Reading an interface one substitution at a time: a three-helix minibinder on a DUF2867 domain

The target is a DUF2867 domain-containing protein from Actinomycetes, and the binder is a minibinder of 83 residues. Each trial below makes one or more substitutions in the best design so far, called the current lead. Structures and outcomes alike are computed, so every change in binding described here is a prediction and not a measurement.

Target sequence: MEEEPMTIRSHSVADLPGTIREMPVPTTPLLARALPHVSWSDAFAVAVPAGQQVHEAQVWADAIFRESPPGWVRVLFAVREVIVRAVGIEPGHPTVFDTVERRHDEVLLGTDQRHLGFRASVLVEPGRVVVTTVVEVHNRRGSIYSAVVRRLHPMVVRSMLARAAQKMAVRA
Starting design: LLPLLLPMMIFLLKMVRYIEEMQERYERNREEGGEGEEEEEEEIPRAAQFAFYMAEFIMELISEISDEEFDELIRELERFLRR

Here is the predicted structure of the unmutated complex.
């Protein structure tokens, strides 16, 4: 009566490793504090093998969000630099995702810009890794940017998550 | 700055629409017969990344114009786009 042994049955709803699904934004303490006013959010999960040994969320965040720029990106930056100098504009702020808050199984990254605030959460759960994006739009100019980014965002995030999962699978 | 920004924004919006159409075709083809090849799978994220960088650059330029110039830009853009 007082104590019943818990028989834990793992009935995994297992996707094949590497499968990516959109999911409801998870409820975590870090996400609850991510931004004061959320304009939009979404979440994507990639299934990872049960034997996956990387459990620290920061390692996953680095794999997902740190990319070496390809050569064509360098050409784009050169063109951008020429135009910026021609019109006398101050250099823009780089899009840098600094770690805002860290736990073992979840990290929150983000940046704050004049027109919008951005946060990304990387949550490591048994059998999957979840990336959550949260955006706060500050003004009309930010609304324009956000409208474009919101349409591109799923394709970019899915690609980054798929690549990170493949990269982590190769590491033994 | 307005004569530069309007064509850039129009081009960006057309690119975004084209990329969305490619993604929809790719997913539809995959469901029907698996013809979505790995080459298309790589091109879509690359195009989306390029559009994302262009959007960031446009946002940098939009930050430098006045509210009046921004309002005019939006009016010109809306006239170009059908609702």
């Amino acid at each position: 009566m007082e104590e019943e042994p818990m028989t834990i049955r793992s009935h995994s709803v297992a996707d094949l490793p590497g499968t990516i699904r959109e999911m409801p934004v998870p409820t975590t303490p870090l996400l609850a504090r991510a931004l004061p006013h959320v304009s939009w959010s979404d979440a994507f999960a990639v299934a990872v093998p049960a034997g996956q040994q990387v459990h620290e969320a920061q390692v996953w965040a680095d794999a997902i969000f740190r990319e070496s720029p390809p050569g064509w990106v360098r050409v784009l930056f050169a063109v951008r630099e020429v135009i910026v100098r021609a019109v006398g504009i101050e250099p823009g702020h780089p899009t840098v995702f600094d770690t805002v808050e860290r736990r073992h199984d979840e990290v929150l990254l983000g940046t704050d810009q004049r027109h919008l605030g951005f946060r990304a959460s990387v949550l490591v759960e048994p059998g999957r890794v979840v990336v959550t994006t949260v955006v706060e739009v500050h003004n009309r100019r930010g609304s324009i940017y956000s409208a474009v980014v919101r349409r591109l965002h799923p394709m970019v995030v899915r690609s980054m998550l798929a690549r990170a999962a493949q990269k982590m699978a190769v590491r033994a | 700055l307005l004569p530069l920004l309007l064509p850039m924004m129009i081009f960006l919006l057309k690119m975004v629409r084209y990329i969305e159409e490619m993604q929809e075709r790719y997913e539809r083809n995959r469901e029907e017969g698996g013809e979505g090849e790995e080459e298309e799978e790589e091109e879509i994220p690359r195009a989306a990344q390029f559009a994302f960088y262009m959007a960031e650059f446009i946002m940098e330029l939009i930050s430098e114009i006045s509210d009046e110039e921004f309002d005019e830009l939006i009016r010109e853009l809306e006239r170009f786009l059908r609702r």

The starting design is a bundle of three helices, and the middle one does most of the work. Its Phe50 and Tyr53 lie against the target's Trp72, with Phe50 also reaching Leu76 and Tyr53 reaching Phe77. Further along, Phe57 packs on the target's Arg80, Ile83 and Val84. On another side of the same helix, Ala51, Phe52 and Met59 meet a second helical stretch of the target, around Tyr145, Val149 and Leu152. The first helix adds Val16 and Ile19 near the target's Leu152 and Met155. The third contributes Phe70, which packs on Arg140, Arg141 and Ile144, while Asp67 and Asp71 form salt bridges with those two arginines. The pattern is greasy contacts in the middle and acidic side chains facing the target's basic ones.

The first trial combines Ile19→Val and Glu56→Met. Ile19, on the first helix, packs on the target's Met155. Glu56, on the middle helix, hydrogen-bonds to the target's Thr95 and rests against its Tyr145. Predicted binding is about the same, so the current lead stays as it was. Val19 still packs on Met155, and Met56 still packs on Tyr145 but has no hydrogen bond to Thr95. The retained nonpolar contact may make up for the lost polar one.

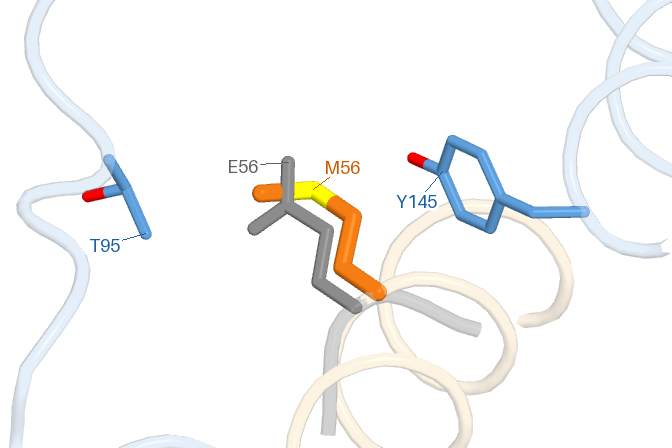
Close-up of Glu56→Met with the target's Thr95 and Tyr145; the old side chain is gray, the new one orange and the target's residues blue. Only one of the repeated predictions is pictured each time, with dashes for its possible hydrogen bonds; the discussion ignores those that don't recur across predictions.

The second trial brings together Ala48→Thr, Gln49→Lys and Glu56→Asp, all on the middle helix. Ala48 packs on the target's Met155, Gln49 on its Trp72, and Glu56 makes the contacts just described. The trio is predicted to be tolerated, with no real change, and none of it is carried forward. Lys49 keeps its place on Trp72, while Thr48 and the shorter Asp56 make only loose contact with the target. Tyr53 picks up a hydrogen bond to the backbone of the target's Leu76, which may help balance the losses.

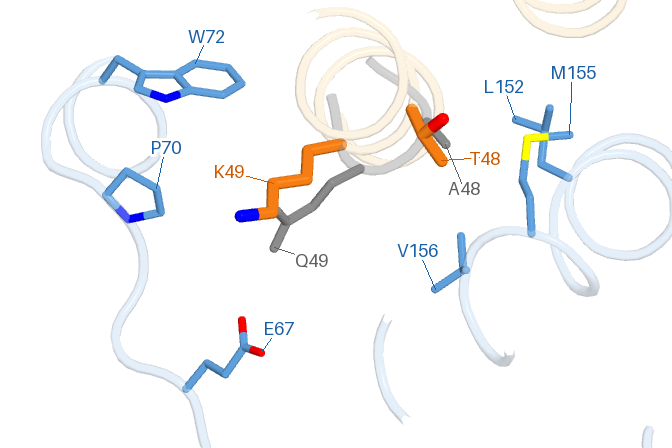
Close-up of Gln49→Lys and Ala48→Thr with the target's Glu67, Pro70, Trp72, Leu152, Met155 and Val156.

The third trial is a single substitution, Tyr53→Gln. Tyr53 packs on the target's Trp72, Val73 and Phe77. Predicted affinity hardly moves, and the current lead keeps its tyrosine. Gln53 has only light contact with the target's Val73 and Arg80. The tyrosine's broad contact therefore seems to be worth little in the prediction, perhaps because a polar glutamine is comfortable at a partly exposed spot.

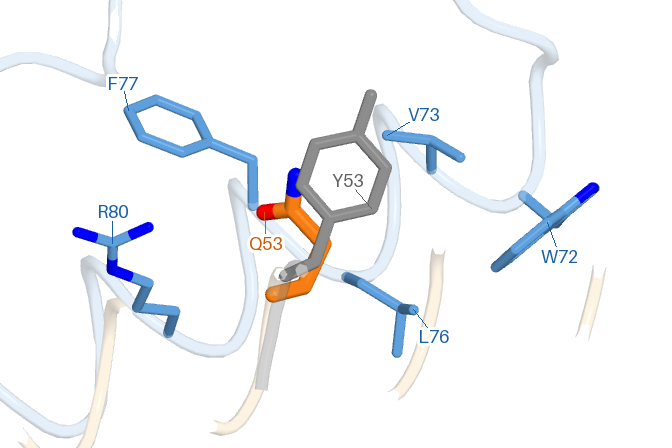
Close-up of Tyr53→Gln with the target's Trp72, Val73, Leu76, Phe77 and Arg80.

The fourth trial pairs Tyr53→Arg with Phe70→His. Tyr53 has the contacts given above, and Phe70, on the third helix, packs on the target's Arg140, Arg141 and Ile144. The pair is predicted to be severely damaging and is dropped. Arg53 only grazes the target's Val73, and His70 keeps Arg141 but no longer packs on Arg140 or Ile144. The smaller, more polar ring may fill the site less well, though the pair does not show how much of the harm belongs to either substitution.

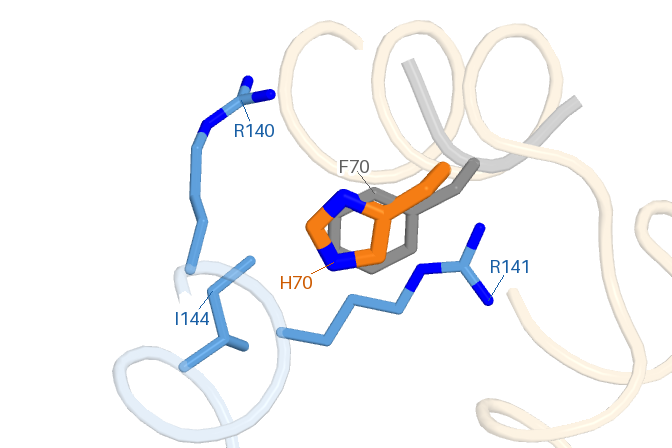
Close-up of Phe70→His with the target's Arg140, Arg141 and Ile144.

The fifth trial joins Ile44→Val, Gln49→Lys and Phe70→Glu. Ile44, near the start of the middle helix, packs on the target's Met155; Gln49 lies on Trp72, and Phe70 on Arg140, Arg141 and Ile144. This combination is predicted to bind worse, and the current lead is unchanged. Val44 makes weaker contact with Met155, and Lys49 sits near the target's Arg163, a like charge. Glu70 gains salt bridges with Arg140 and Arg141 but gives up Ile144. One reading is that the new salt bridges do not repay the lost nonpolar contact, but the three effects cannot be separated.

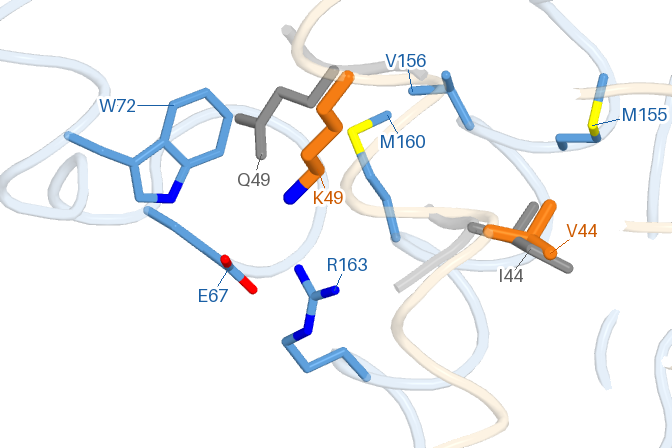
Close-up of Gln49→Lys and Ile44→Val with the target's Glu67, Trp72, Met155, Val156, Met160 and Arg163.

The sixth trial changes Phe57→Glu, Met59→Leu and Glu60→Trp. Phe57 packs on the target's Arg80, Ile83 and Val84. Met59 touches His115, Arg141 and Tyr145, and Glu60 has a salt bridge with Arg80 and a hydrogen bond to the backbone of Gly92. Predicted binding is weaker, and all three are left behind. Glu57 takes up a salt bridge with Arg80 but no longer packs on Ile83 or Val84, Leu59 keeps His115 and Tyr145, and Trp60 turns to the target's Ile89 and Glu90. Placing a charge where a phenylalanine met two aliphatic side chains is a plausible cost, though not an isolated one.

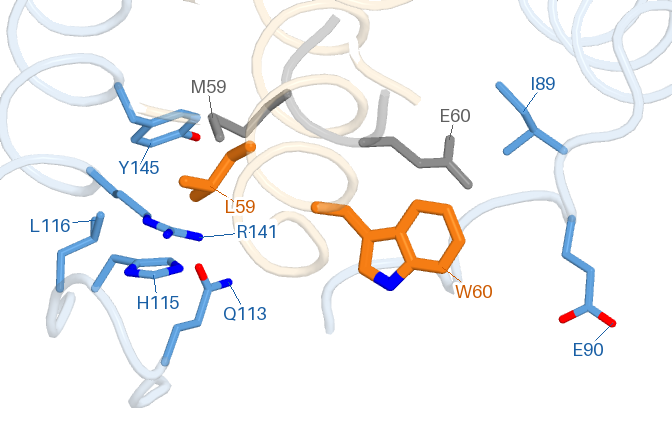
Close-up of Glu60→Trp and Met59→Leu with the target's Ile89, Glu90, Gln113, His115, Leu116, Arg141 and Tyr145.

The seventh trial is Pro45→Ala alone. Pro45 lies in the middle helix, near its start, and packs on the target's Ser159. The substitution is predicted to be advantageous, and Ala45 is carried forward in a new current lead. The contacts do not explain this, since Ala45 touches Ser159 less than proline did. The gain may come from within the binder, because alanine suits a helix better than proline does.

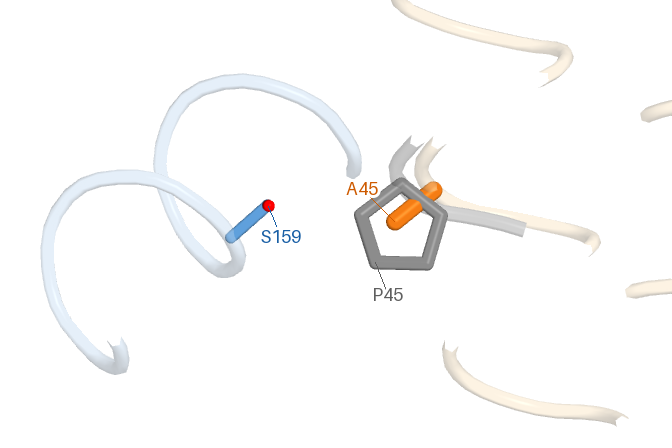
Close-up of Pro45→Ala with the target's Ser159.

The eighth trial makes Phe50→Lys, Met59→Leu and Phe70→His in that lead. Phe50 packs on the target's Trp72 and Leu76, Met59 on His115, Arg141 and Tyr145, and Phe70 on Arg140, Arg141 and Ile144. The outcome is a large predicted loss, and the lead stands. The model does not settle on a reliable placement for this variant, so its new contacts cannot be read. Removing two phenylalanines from the interface at once is a likely contributor, but the blame cannot be divided.

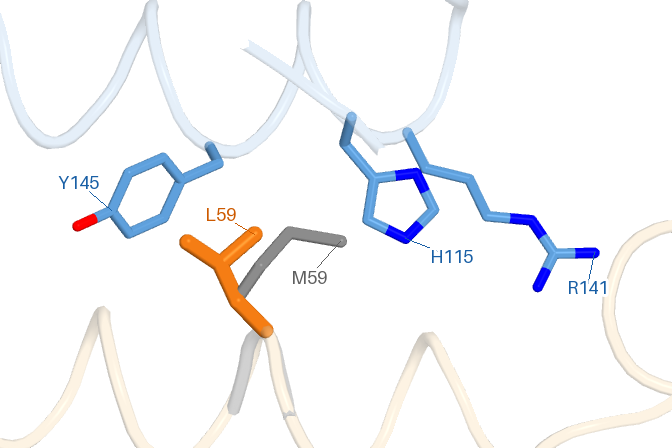
Close-up of Met59→Leu, with the variant laid onto the earlier design's pose, and the target's His115, Arg141 and Tyr145.

The ninth trial combines Glu20→Asp, Phe52→Met and Tyr53→Phe. Glu20, on the first helix, has a salt bridge with the target's Arg151; Phe52 packs on Val149, and Tyr53 on Val73 and Phe77. The set is predicted to be neutral and is not kept. Asp20 preserves the salt bridge, Met52 settles on the target's Leu152 and His153, and Phe53 on Leu76, Phe77 and Arg80. Each replacement resembles the original in charge or greasiness, which may be why so little changes.

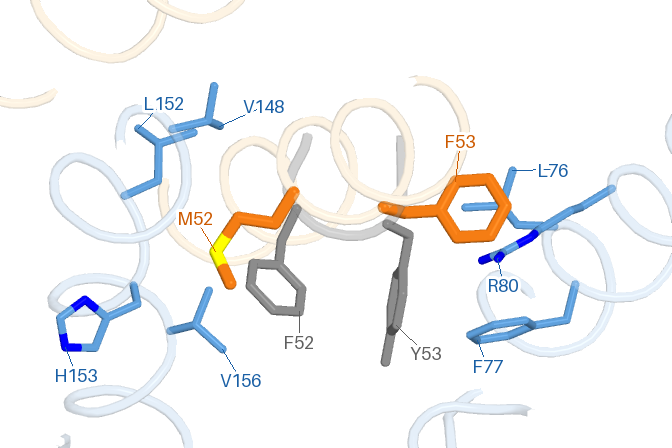
Close-up of Phe52→Met and Tyr53→Phe with the target's Leu76, Phe77, Arg80, Val148, Leu152, His153 and Val156.

The tenth trial is Ile74→Thr, on the third helix, where Ile74 packs on the target's Ile144. Predicted affinity is essentially level, and isoleucine remains in the lead. Thr74 only brushes Arg140 and Ile144. This looks like an edge position, where a smaller and more polar side chain costs little.

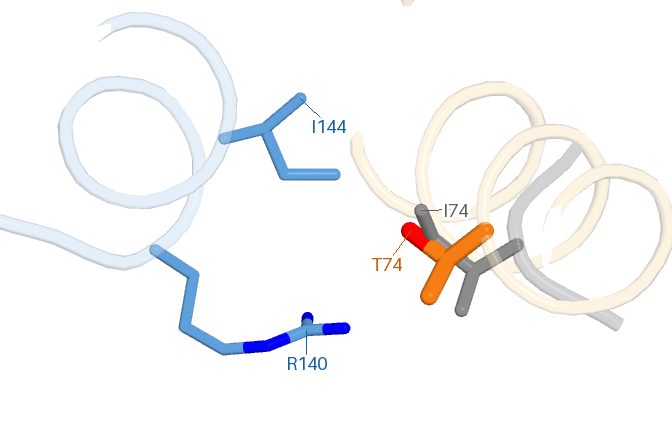
Close-up of Ile74→Thr with the target's Arg140 and Ile144.

The eleventh trial pairs Ile44→His with Phe50→Met. In the current lead Ile44 makes only light contact with the target's Met155, while Phe50 packs on Trp72 and Leu76. Together they are predicted to bind worse, and neither is adopted. His44 does pack on Met155, but Met50 holds on to Trp72 and loses Leu76. Losing an aromatic ring beside Trp72 may matter, although the histidine could share the fault.

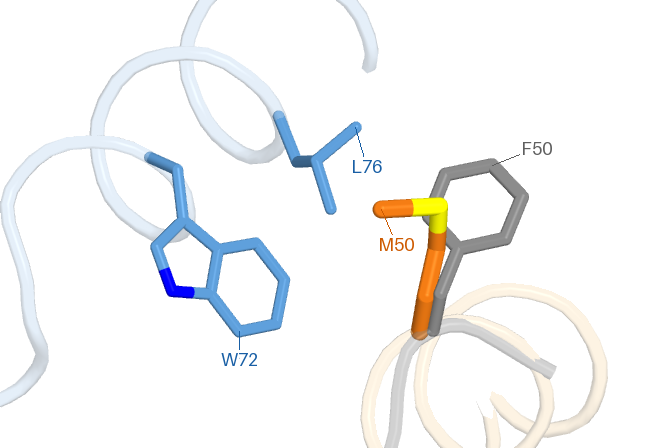
Close-up of Phe50→Met with the target's Trp72 and Leu76.

The twelfth trial joins Glu41→Arg, Tyr53→Gln and Met59→Leu. Glu41, early in the middle helix, has no steady contact with the target. Tyr53 packs on Val73 and Phe77, and Met59 on His115, Arg141 and Tyr145. Predicted binding is stronger, and all three enter the new current lead. Arg41 comes loosely near the target's Ser159, Ala162 and Gln166, Gln53 touches lightly, and Leu59 keeps all three of Met59's contacts. Nearby, Glu38 now hydrogen-bonds to the target's Gln166 and Glu42 to its Ser159. Arg41 may ease the crowding of negative charge in this glutamate-rich stretch, but the trial does not say which substitution earns the gain.

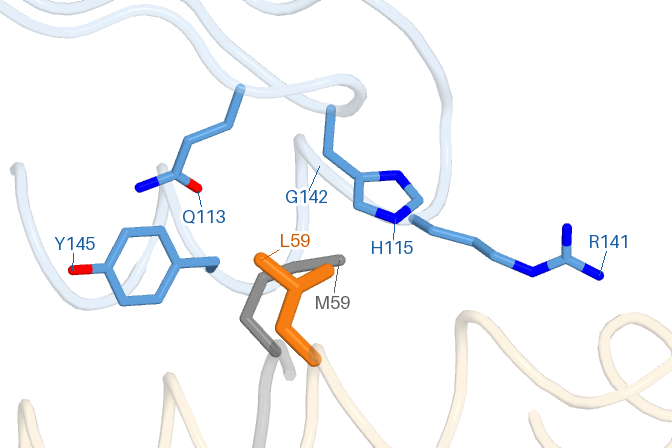
Close-up of Met59→Leu with the target's Gln113, His115, Arg141, Gly142 and Tyr145.

The thirteenth trial makes Gln49→Met, Phe52→Gln and Ser63→Asp. Gln49 now packs on the target's Val156. Phe52 covers Val148, Val149, Leu152, His153 and Val156, and Ser63, near the end of the middle helix, hydrogen-bonds to His115. The combination is predicted to be tolerated, and the lead does not change. Gln52 keeps only Leu152, whereas Met49 adds Trp72 and Asp63 adds a salt bridge with the target's Arg114. Gains at two positions may be offsetting a loss at the third.

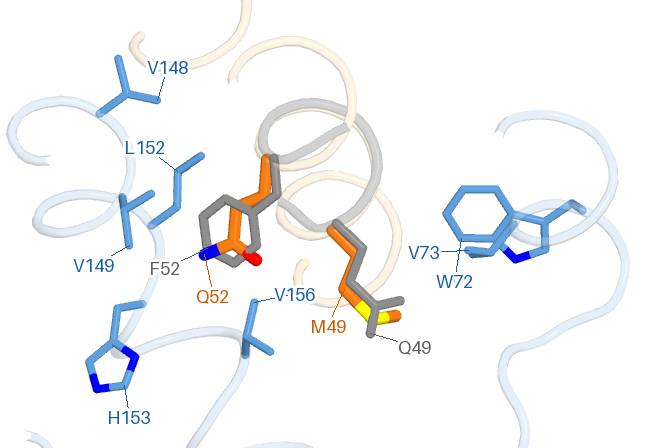
Close-up of Phe52→Gln and Gln49→Met with the target's Trp72, Val73, Val148, Val149, Leu152, His153 and Val156.

The fourteenth trial is Glu56→Ile by itself. In this lead Glu56 has a salt bridge with the target's Arg80 and both a hydrogen bond and packing with Tyr145. The substitution is predicted to be severely damaging, and glutamate stays. Ile56 still packs on Tyr145 but has no polar contact, and the hydrogen bonds from Glu38 and Glu42 disappear too. Lost charge alone is not a full answer, because methionine was tolerated here in an earlier lead; the bulk of isoleucine's branched side chain may add to the problem.

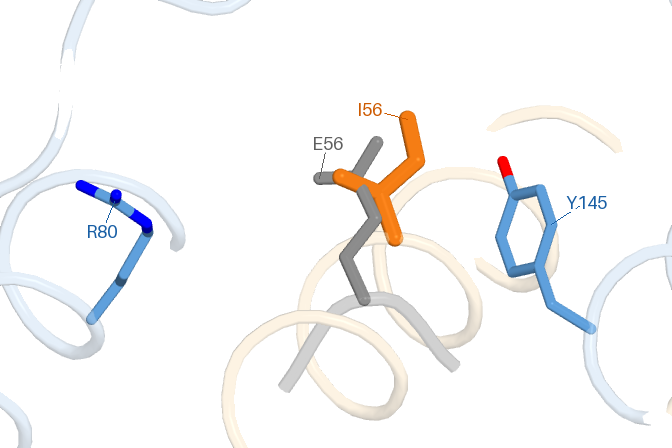
Close-up of Glu56→Ile with the target's Arg80 and Tyr145.

The fifteenth trial pairs Gln49→Trp with Glu60→Val. Gln49 packs on the target's Val156, while Glu60 has its salt bridge with Arg80, packs on Val84 and hydrogen-bonds to the backbone of Gly92. The prediction is a draw, and neither is carried forward. Trp49 spreads over Pro69, Pro70, Trp72, Val73, Val156 and Met160 of the target, but Val60 keeps only Val84. The large new nonpolar contact may be cancelled by the lost polar ones.

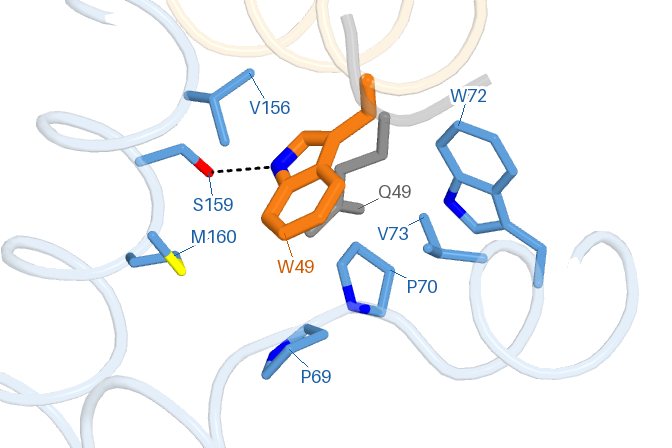
Close-up of Gln49→Trp with the target's Pro69, Pro70, Trp72, Val73, Val156, Ser159 and Met160.

The sixteenth trial is Arg46→Tyr, a single substitution in the middle helix, where Arg46 packs on the target's Trp72. Predicted affinity is lower, and arginine is retained. Tyr46 still packs on Trp72 and adds both packing and a hydrogen bond with Arg163, so its own contacts do not account for the result. The lost hydrogen bond between Glu42 and the target's Ser159 may be part of the cost.

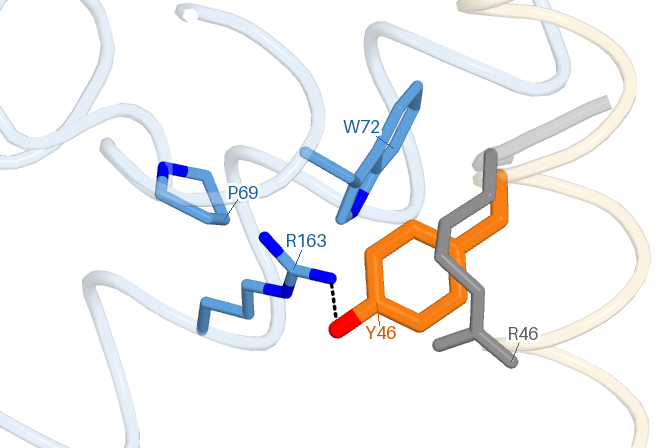
Close-up of Arg46→Tyr with the target's Pro69, Trp72 and Arg163.

The seventeenth trial combines Glu42→Asp and Phe52→Met. Glu42 hydrogen-bonds to the target's Ser159 and has a salt bridge with Arg163; Phe52 packs on Val148, Val149, Leu152, His153 and Val156. The pair is predicted to bind better, and both are carried forward. Asp42 keeps both of its predecessor's contacts, and Met52 keeps all but Val148. Flexible methionine may fit this greasy groove at least as well as phenylalanine, but the contacts do not clearly explain the gain or assign it to either substitution.

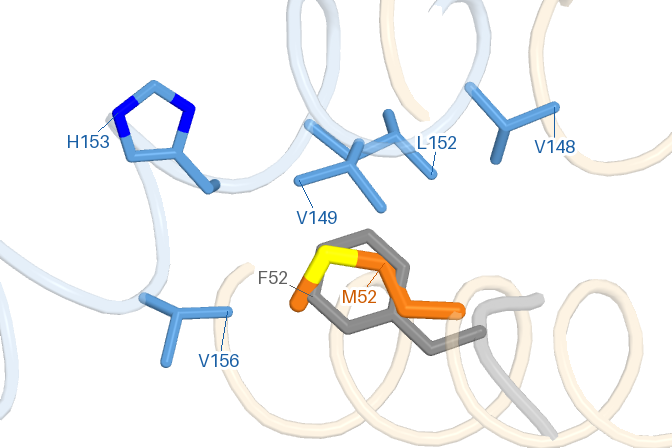
Close-up of Phe52→Met with the target's Val148, Val149, Leu152, His153 and Val156.

This last lead is the overall best. It differs from the starting design by Glu41→Arg, Glu42→Asp, Pro45→Ala, Phe52→Met, Tyr53→Gln and Met59→Leu, and its predicted binding is far stronger than the start's.

Final design: LLPLLLPMMIFLLKMVRYIEEMQERYERNREEGGEGEEEERDEIARAAQFAMQMAEFILELISEISDEEFDELIRELERFLRR

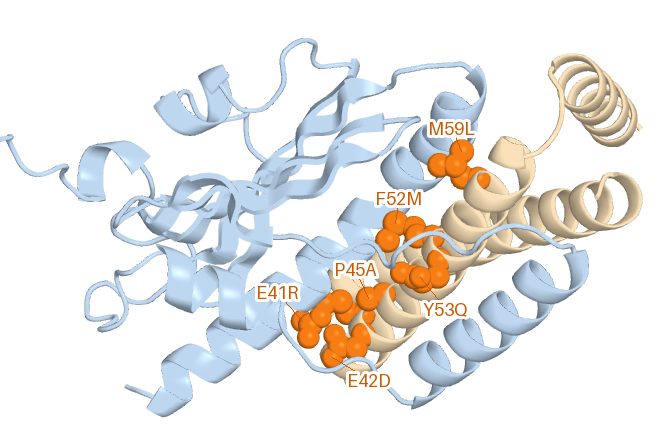
The whole final complex, with the target in pale blue, the binder in pale orange and the side chains that differ from the start as orange spheres.

What does this target want from a binder? The predictions favor a middle helix with a nonpolar core. Phe50 against the target's Trp72 and Leu76, and Phe57 against Ile83 and Val84, are best left as phenylalanine, as is Phe70 on the third helix beside Ile144. Every trial that replaced one of them came out worse or far worse, though always alongside other substitutions. Position 52 is more forgiving: methionine appears in a neutral trial and in a gain, and even glutamine was tolerated in company. Leucine at 59 fits the improved design, despite also appearing in two losing combinations.

Around that core, acidic side chains suit the target's many arginines. The final design pairs Glu20 with Arg151, Asp42 with Arg163, Glu60 with Arg80, Asp67 with Arg141 and Asp71 with Arg140. Position 56 is best kept as glutamate; aspartate and methionine passed in mixed trials, but isoleucine alone was severely damaging. Arg46 is also worth keeping, since tyrosine there was predicted to be worse.

Some positions leave room. Gln53 serves as well as tyrosine, Thr74 is tolerated, and position 49 accepted methionine or tryptophan without a net gain. At 45, alanine is favored over proline. The things to avoid are polar or charged replacements for the core phenylalanines, a branched side chain at 56, and the assumption that more contacts must mean a better design: Tyr46 gained contacts and lost ground, while Ala45 did the reverse.